The target was thioredoxin from Robertkochia: MNSVEGILFSGKNCGICTALKPKLSEVMNTYPGIDYRVVIAEEDPALAASHTVFNVPVLLILAEGREFRRYHGAFSLNEVKNDIDRLLSLMGD

The starting binder was a nanobody, numbered sequentially along its chain: EVQLVESGGGLVQPGGSLRLSCAASGRGFSIYQAGWFRQAPGKGRELVASIKMRDGATYYPDSVEGRFTISRDNAKRMVYLQMNSLRAEDTAVYYCAAEVRIEDDGFVAYWGQGTQVTVSS

Predicted complex (target, then binder):
Amino acid sequence: MNSVEGILFSGKNCGICTALKPKLSEVMNTYPGIDYRVVIAEEDPALAASHTVFNVPVLLILAEGREFRRYHGAFSLNEVKNDIDRLLSLMGD
Amino acid sequence: EVQLVESGGGLVQPGGSLRLSCAASGRGFSIYQAGWFRQAPGKGRELVASIKMRDGATYYPDSVEGRFTISRDNAKRMVYLQMNSLRAEDTAVYYCAAEVRIEDDGFVAYWGQGTQVTVSS
């Protein structure tokens, strides 16, 4: 069973994160096979550090437990969609 | 490959100050951002400050905001952490880390060996 995960690292006082969350949620909802979650970095700093997260927001896309892509700050949701589509195509082959 | 070496740790009384230094060395690298993480005994590692090397933009979690200041000197390949108003709960090993841009728009993180900071009343 192939697994793709998305993890958005967010923060308590992060304006970019606040604006990004609903838009990214809409994108990720178009991929029902992807496990997507939001982590507040200040509430789980060990997890954020284990993924070498230097600030927020950071989106990680993981495939089979390995980091496929990471995005910092105010990133393009079209780029995220294109990267996920490419990843899923590669895993289907 | 990038090597990071921390210095400046030590023993300090509550309310005191310390300045940590991180020297980056190696060939053919471009540091995208750098930061300081800490790990207290029996706890996981946590970020305490970061800085983007190009424009100097900084980030601090609430626990250190107003007390710690990160800075860099791109010419010397140095990153610094000024720690003021130190508290017992700041006792930890402090690690320098850097996220380096590699070819093909990837990133790789490098870590220093750590330097001990002990705040003792």
């Amino acid at each position: 069973m192939n697994s793709v995960e998305g993890i958005l690292f967010s923060g308590k006082n992060c304006g970019i994160c606040t604006a990004l969350k609903p838009k990214l949620s809409e994108v990720m909802n178009t991929y029902p096979g992807i496990d997507y979650r939001v982590v507040i970095a200040e509430e789980d700093p060990a997890l954020a550090a284990s993924h070498t997260v230097f600030n927020v927001p950071v989106l990680l896309i993981l495939a089979e437990g390995r980091e496929f892509r990471r995005y910092h700050g105010a990133f393009s949701l079209n780029e995220v969609k294109n990267d996920i589509d490419r990843l899923l195509s590669l895993m289907g082959d | 490959e990038v090597q990071l070496v921390e210095s400046g740790g030590g023993l300090v009384q509550p309310g005191g100050s310390l300045r940590l230094s991180c020297a980056a060395s190696g060939r053919g690298f471009s540091i995208y951002q750098a930061g300081w993480f800490r790990q207290a005994p029996g706890k996981g590692r946590e970020l305490v400050a970061s800085i983007k090397m190009r424009d100097g933009a900084t980030y601090y979690p609430d626990s250190v905001e107003g007390r710690f200041t990160i800075s860099r000197d791109n010419a010397k390949r140095m990153v610094y952490l000024q720690m003021n108003s130190l508290r017992a709960e700041d006792t930890a090993v402090y690690y320098c880390a850097a996220e380096v841009r590699i070819e093909d728009d990837g990133f790789v993180a490098y870590w220093g060996q750590g330097t001990q900071v002990t705040v003792s009343s």

Every structure and binding outcome described here came from computation, not measurement.

Round 1 made A34G in the binder's CDR1 and A97K in its CDR3. Ala97 had packed against target Phe54, which Ala34 only grazed. When the pair was introduced, predicted binding was greatly weakened, and the starting design remained the baseline. No reliable complex emerged, possibly because a long, charged lysine could not fit where a methyl group had met the aromatic ring.

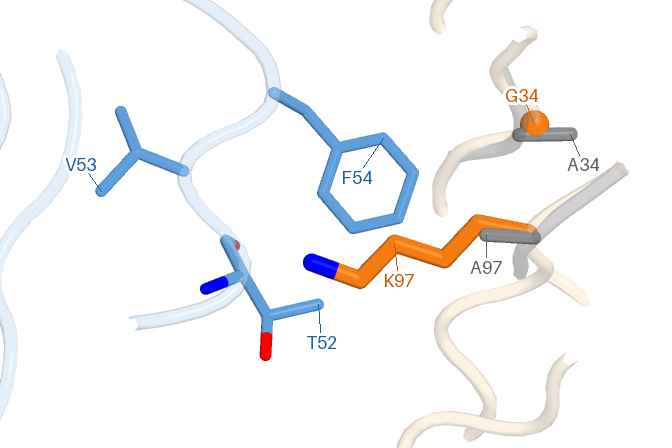
A97K and A34G are overlaid on the baseline pose near target Thr52, Val53 and Phe54, with old side chains gray, new ones orange and target residues blue. Throughout, dashed lines are the polar contacts of just the one model drawn; the text counts only contacts that most of the models share.

Round 2 tried G28S in CDR1 and G106L in CDR3, where neither glycine had made steady contact with the target. The pair was expected to strengthen the complex and became the baseline. Neither new residue made steady contact either, so the contacts did not explain the gain.

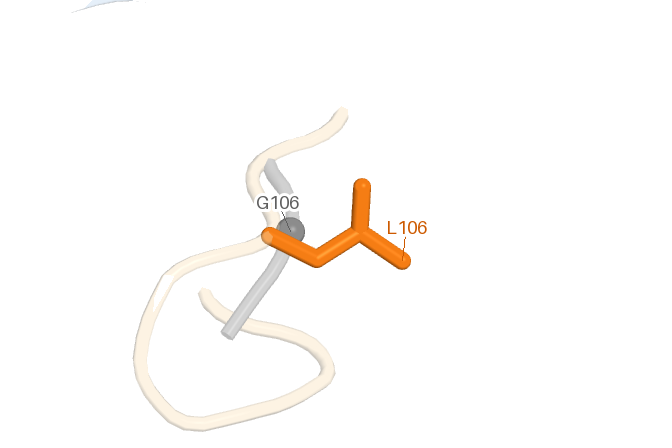
G106L is shown, with no target residue near enough to draw.

Round 3 combined A34M with D105L. Ala34 had grazed target Phe54, and Asp105 in CDR3 had sat near the similarly charged target Glu79. The mutant was predicted to bind more avidly than the baseline and was carried forward. Leu105 packed against target Arg69 and Tyr71 and formed a backbone-to-backbone hydrogen bond with Arg70. Met34 still only brushed Phe54, and binder Tyr59 lost its hydrogen bond to target Glu42. Charge relief and new packing at 105 plausibly helped, though neither mutation was tested alone.

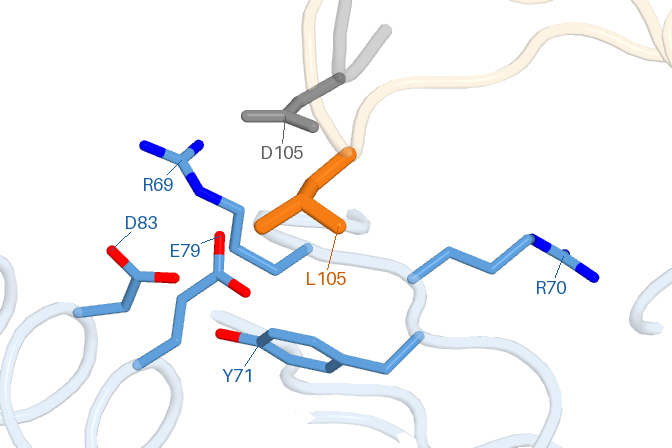
D105L is shown with target Arg69, Arg70, Tyr71, Glu79 and Asp83.

Round 4 made K52N and Y59N in CDR2. Lys52 had lightly touched target Asn55, and Tyr59 had packed against it. On this prediction, the pair would make binding stronger, and it was kept. Asn59 retained that packing and added a hydrogen bond to the backbone of target Phe54. Asn52 made no steady contact. Elsewhere, binder Glu99 gained packing against target His72, and binder Gln33 lost its hydrogen bond to Asn55. A short amide at 59 may have suited the exposed loop backbone, although its share of the gain was not isolated.

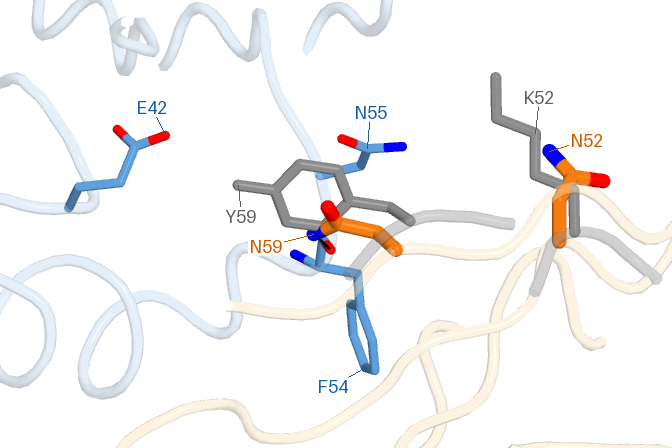
Y59N and K52N are shown with target Glu42, Phe54 and Asn55.

Round 5 introduced L105K and L106A. Leu105 had lain against target Arg69, Tyr71 and Glu79 while bonding to the Arg70 backbone, and Leu106 had skimmed target Phe68. In the model, these CDR3 mutations favored binding, and they joined the baseline. Lys105 kept the backbone bond and the Tyr71 packing and added a salt bridge to Glu79, while Ala106 just brushed Arg69. Lysine probably suited this site because its hydrocarbon stem could pack while its tip paired with the acid, though L106A may also have contributed.

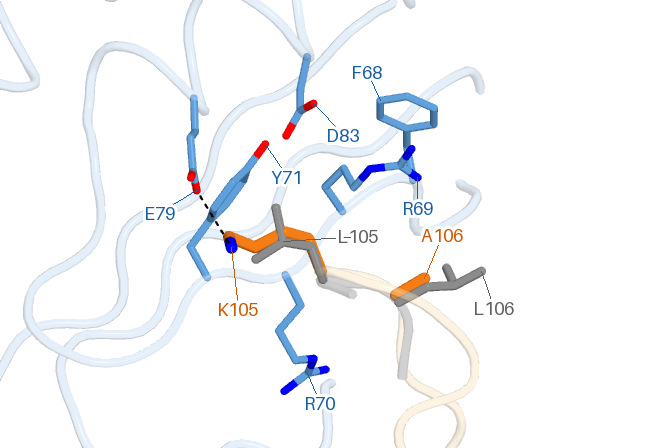
L105K and L106A are shown with target Phe68, Arg69, Arg70, Tyr71 and Glu79.

Round 6 paired S50A in CDR2 with E99K in CDR3. Ser50 had packed against target Phe54 and hydrogen-bonded to its backbone. Glu99 had packed against target Phe54 and His72, hydrogen-bonded to His72 and formed a salt bridge with Arg70. With both mutations introduced, computed binding was sharply weakened, and the baseline stood. The binder could not be placed with confidence. Likely causes were the missing hydroxyl and a positive charge facing Arg70.

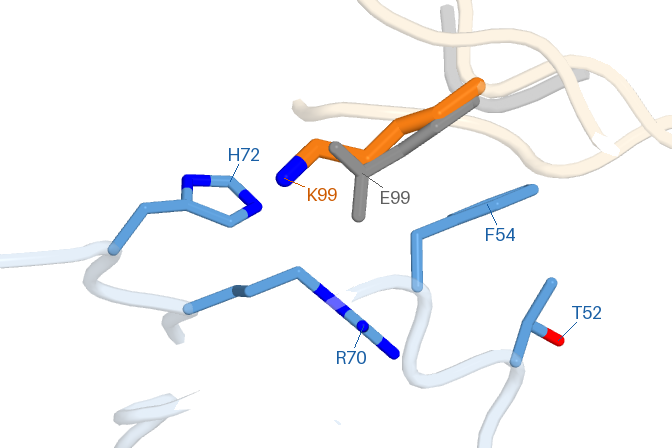
E99K is overlaid on the baseline pose near target Thr52, Phe54, Arg70 and His72.

Round 7 tried Q33R and E99L. Gln33 in CDR1 had rested against target Phe54, and Glu99 had engaged Phe54, Arg70 and His72. The pair was expected to weaken the complex greatly and was dropped. The binder adopted a different pose, in which neither new residue held a steady contact. Leucine could not supply glutamate's polar bonds, which may have anchored the earlier orientation.

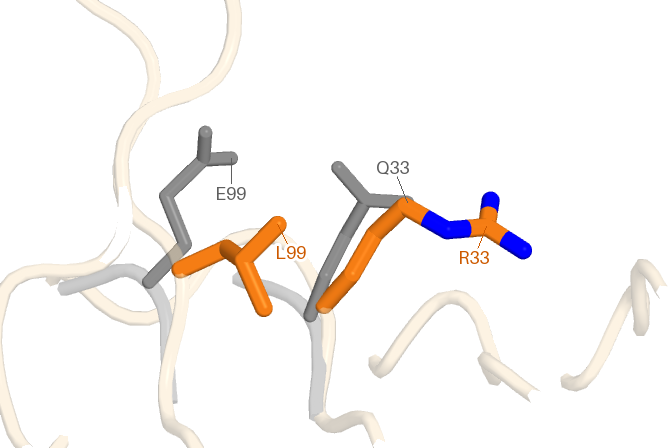
E99L and Q33R are shown with the baseline binder laid onto the variant's pose and no target residue within drawing range.

Round 8 made E99N and E103D in CDR3. Glu99 had bridged target Arg70 and His72, whereas Glu103 had scarcely reached target Arg69. The mutant was predicted to bind far less avidly and was set aside. Asn99 packed against target Thr52 and Phe54 and bonded to the Thr52 backbone, while Asp103 had no steady contact. Binder Lys105 gained a salt bridge to target Asp83 but also neared the positive Arg69. The new bonds apparently did not replace those lost to Arg70 and His72.

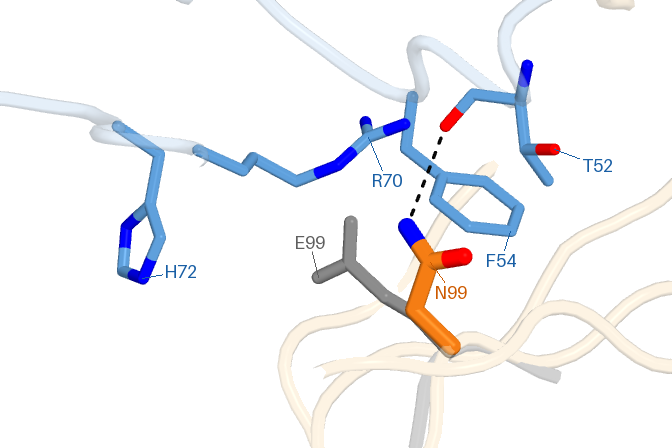
E99N is shown with target Thr52, Phe54, Arg70 and His72.

Round 9 combined Y32M with A97R. Tyr32 in CDR1 had packed against target His72, and Ala97 against Phe54. On this prediction, the pair would make binding much weaker, so the baseline was unchanged. No dependable pose was found. As with lysine earlier, a long cation at 97 may have crowded Phe54, though losing the Tyr32 ring could also have mattered.

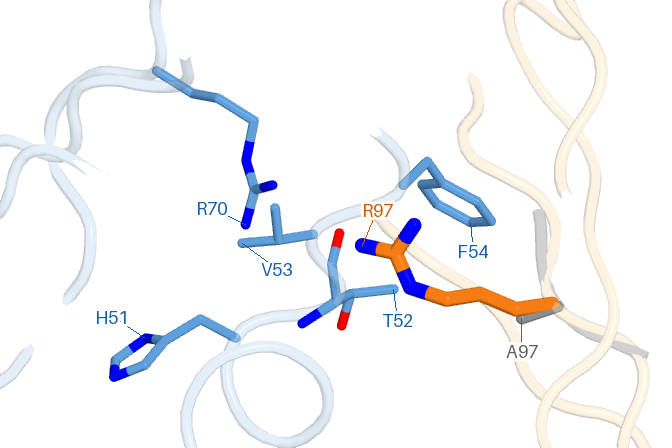
A97R is overlaid on the baseline pose near target His51, Thr52, Val53, Phe54 and Arg70.

Round 10 introduced S50R and E99I. Ser50 had bonded to the target's Phe54 backbone, and Glu99 to its Arg70 and His72. These mutations strongly disfavored modelled binding and were discarded. The pose changed, leaving both new side chains without steady partners. Removing polar anchors from both CDR2 and CDR3 probably undid the original arrangement.

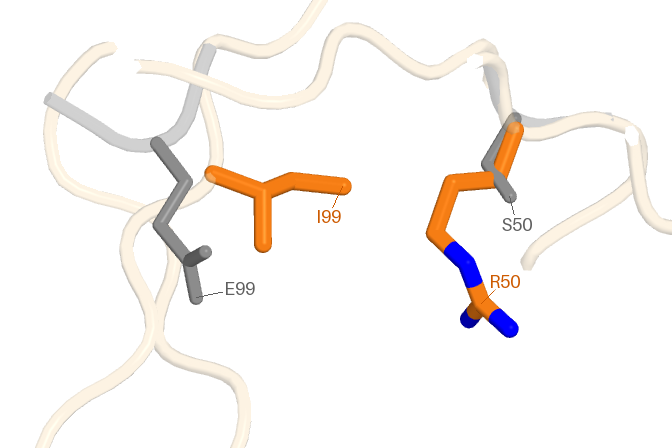
E99I and S50R are shown with the baseline binder laid onto the variant's pose and no target residue close enough to draw.

Round 11 made Y32F and G35I in CDR1. Tyr32 had leaned on target His72, and Gly35 had just reached Phe54. When these entered the baseline, predicted binding fell steeply, and they were not retained. No credible complex formed. Since phenylalanine preserved the ring at 32, branched bulk at 35 seemed the likelier cause, but the two were not separated.

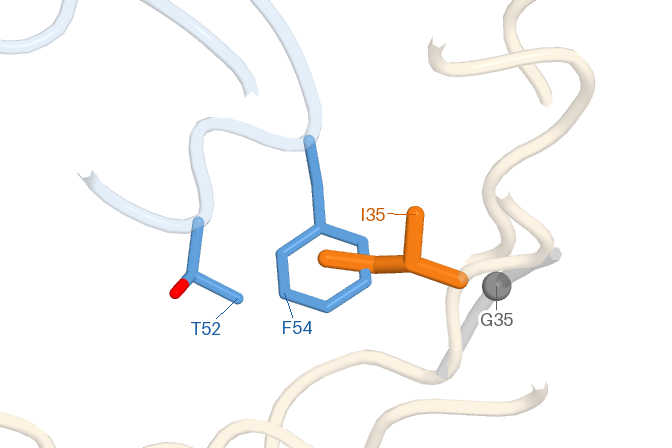
G35I is overlaid on the baseline pose near target Thr52 and Phe54.

Round 12 paired Q33R with the reversion N59Y. Gln33 had packed against target Phe54, while Asn59 had bonded to that residue's backbone and touched Asn55. The pair was expected to weaken the complex, and the baseline held. Arg33 packed against target Phe54 and Asn55, and Tyr59 against Asn55 and Val56, without the backbone bond. Binder Glu46 gained contact with target Pro45, and binder Asp62 approached the like-charged target Glu42. The lost bond and added repulsion may have outweighed the extra packing.

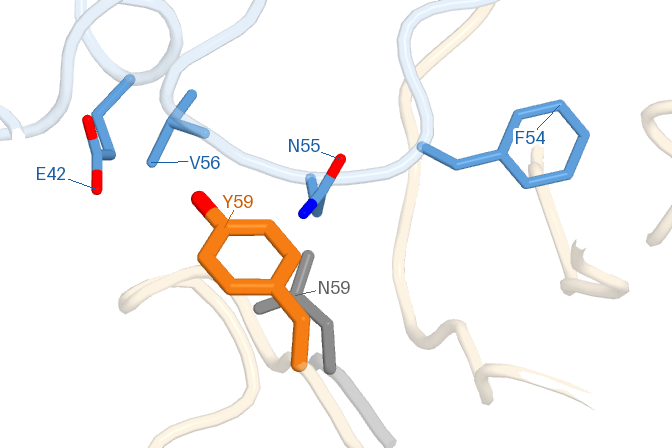
N59Y is shown with target Glu42, Phe54, Asn55 and Val56.

Round 13 tried G35A and E99D. Gly35 had grazed target Phe54, and Glu99 had contacted Phe54, Arg70 and His72. The mutant was computed to bind much less avidly and was rejected. Although both changes were chemically modest, no reliable pose resulted. Aspartate may have been too short to reach glutamate's partners, or even a methyl group at 35 may have crowded Phe54.

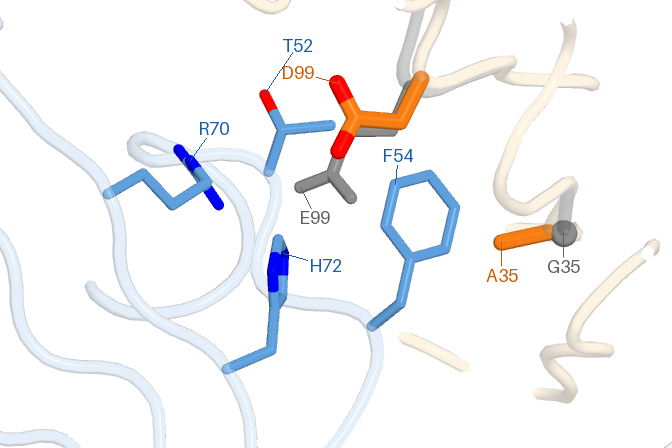
E99D and G35A are overlaid on the baseline pose near target Thr52, Phe54, Arg70 and His72.

Round 14 made Y32L and G35Y, replacing the ring against target His72 and the glycine bordering target Phe54. On this prediction, binding would be far weaker, and neither mutation was kept. The binder's placement was uncertain. Tyrosine at 35 plausibly took space that Phe54 needed, while leucine may have matched His72 less well.

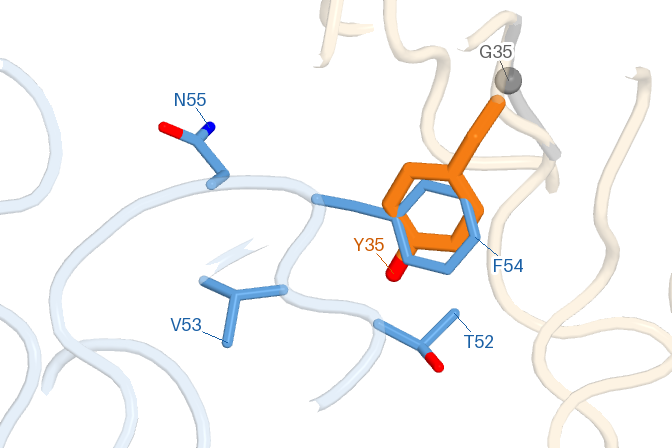
G35Y is overlaid on the baseline pose near target Thr52, Val53, Phe54 and Asn55.

Round 15 combined S50Y with E103V. Ser50 had held the backbone of target Phe54, and Glu103 had brushed Arg69. The pair heavily disfavored predicted binding and was left behind. Tyr50 packed against target Phe54 and Asn55 without the backbone bond, and Val103 made no steady contact. Binder Asn59 lost its hold on the same loop, and Glu99 shifted its packing from target His72 to Arg70. New hydrogen bonds from binder Gln33 to target Asn55 and from binder Trp111 to target Thr52 apparently could not offset the lost backbone bonds.

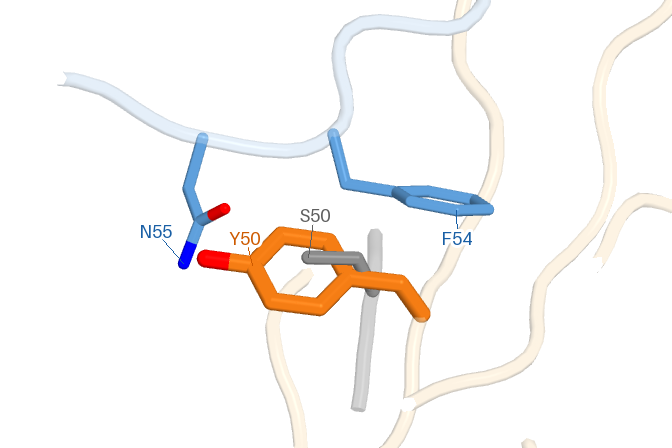
S50Y is shown with target Phe54 and Asn55.

Round 16 introduced Y32V and S50D. Tyr32 had met target His72, and Ser50 had packed against and bonded to Phe54. With these in place, modelled binding was greatly weakened, and the baseline stayed. No trustworthy pose appeared. Burying a carboxylate beside Phe54 was probably costly, and valine offered His72 less surface.

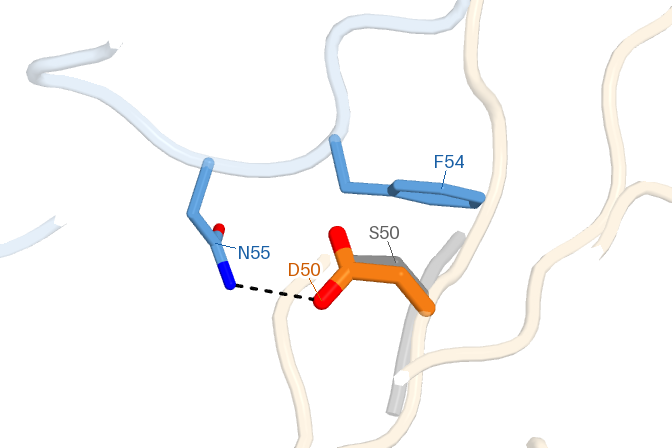
S50D is overlaid on the baseline pose near target Phe54 and Asn55.

Round 17 paired G35Y with A98F in CDR3. Both original residues had only skimmed target Phe54. The pair was expected to weaken the complex severely and was not adopted. The model gave no convincing complex, again suggesting little spare room around Phe54.

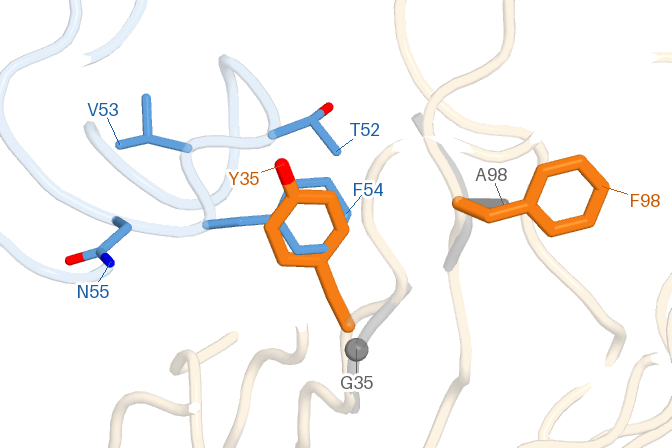
G35Y and A98F are overlaid on the baseline pose near target Thr52, Val53, Phe54 and Asn55.

Round 18 made E99Y and K105D. Glu99 had formed a salt bridge with target Arg70, and Lys105 another with target Glu79. The mutant was predicted to bind far less avidly than the baseline and was dropped. No pose could be assigned with confidence. Neither replacement could preserve its salt bridge, and Asp105 probably restored the repulsion with Glu79.

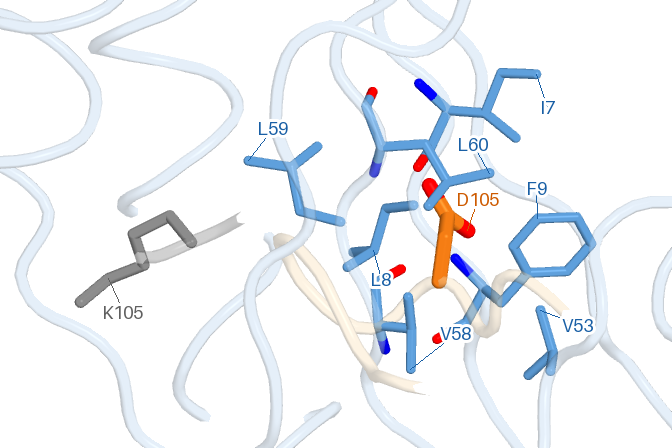
K105D is overlaid on the baseline pose, with target Ile7, Leu8, Phe9, Val53, Val58, Leu59 and Leu60 drawn.

The best design overall came from round 5 and was predicted to bind far better than the start. It carried G28S, A34M, K52N, Y59N, D105K and G106A: EVQLVESGGGLVQPGGSLRLSCAASGRSFSIYQMGWFRQAPGKGRELVASINMRDGATNYPDSVEGRFTISRDNAKRMVYLQMNSLRAEDTAVYYCAAEVRIEDKAFVAYWGQGTQVTVSS

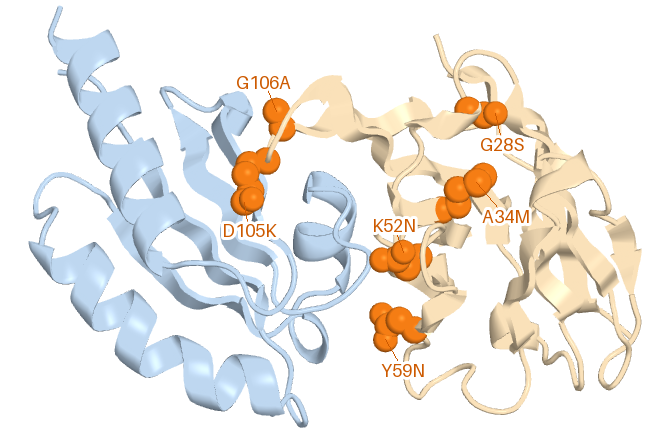
The final complex is shown with the target pale blue, the binder pale orange and side chains that differ from the start as orange spheres.

The predictions favored a binder that enclosed target Phe54 with Gln33, Phe37, Leu47, Ala97 and Glu99, while small polar side chains, Ser50 and Asn59, hydrogen-bonded to its backbone. Binder Phe37, Arg45, Ala109 and Trp111 covered the neighboring target Ala49 and Thr52. Along the target strand from Arg70 to His72, the models preferred glutamate at 99 for its salt bridge and hydrogen bond, with aromatic Tyr32 and Phe107 against His72. At 105 they preferred lysine, which packed against target Tyr71 and paired with Glu79.

They argued against enlarging Gly35 or Ala97, replacing Ser50, placing an acid at 105, or exchanging Glu99, even for aspartate. Every variant that altered Tyr32 also fared poorly. Because mutations always came in pairs, these preferences remained inferences from recurring patterns.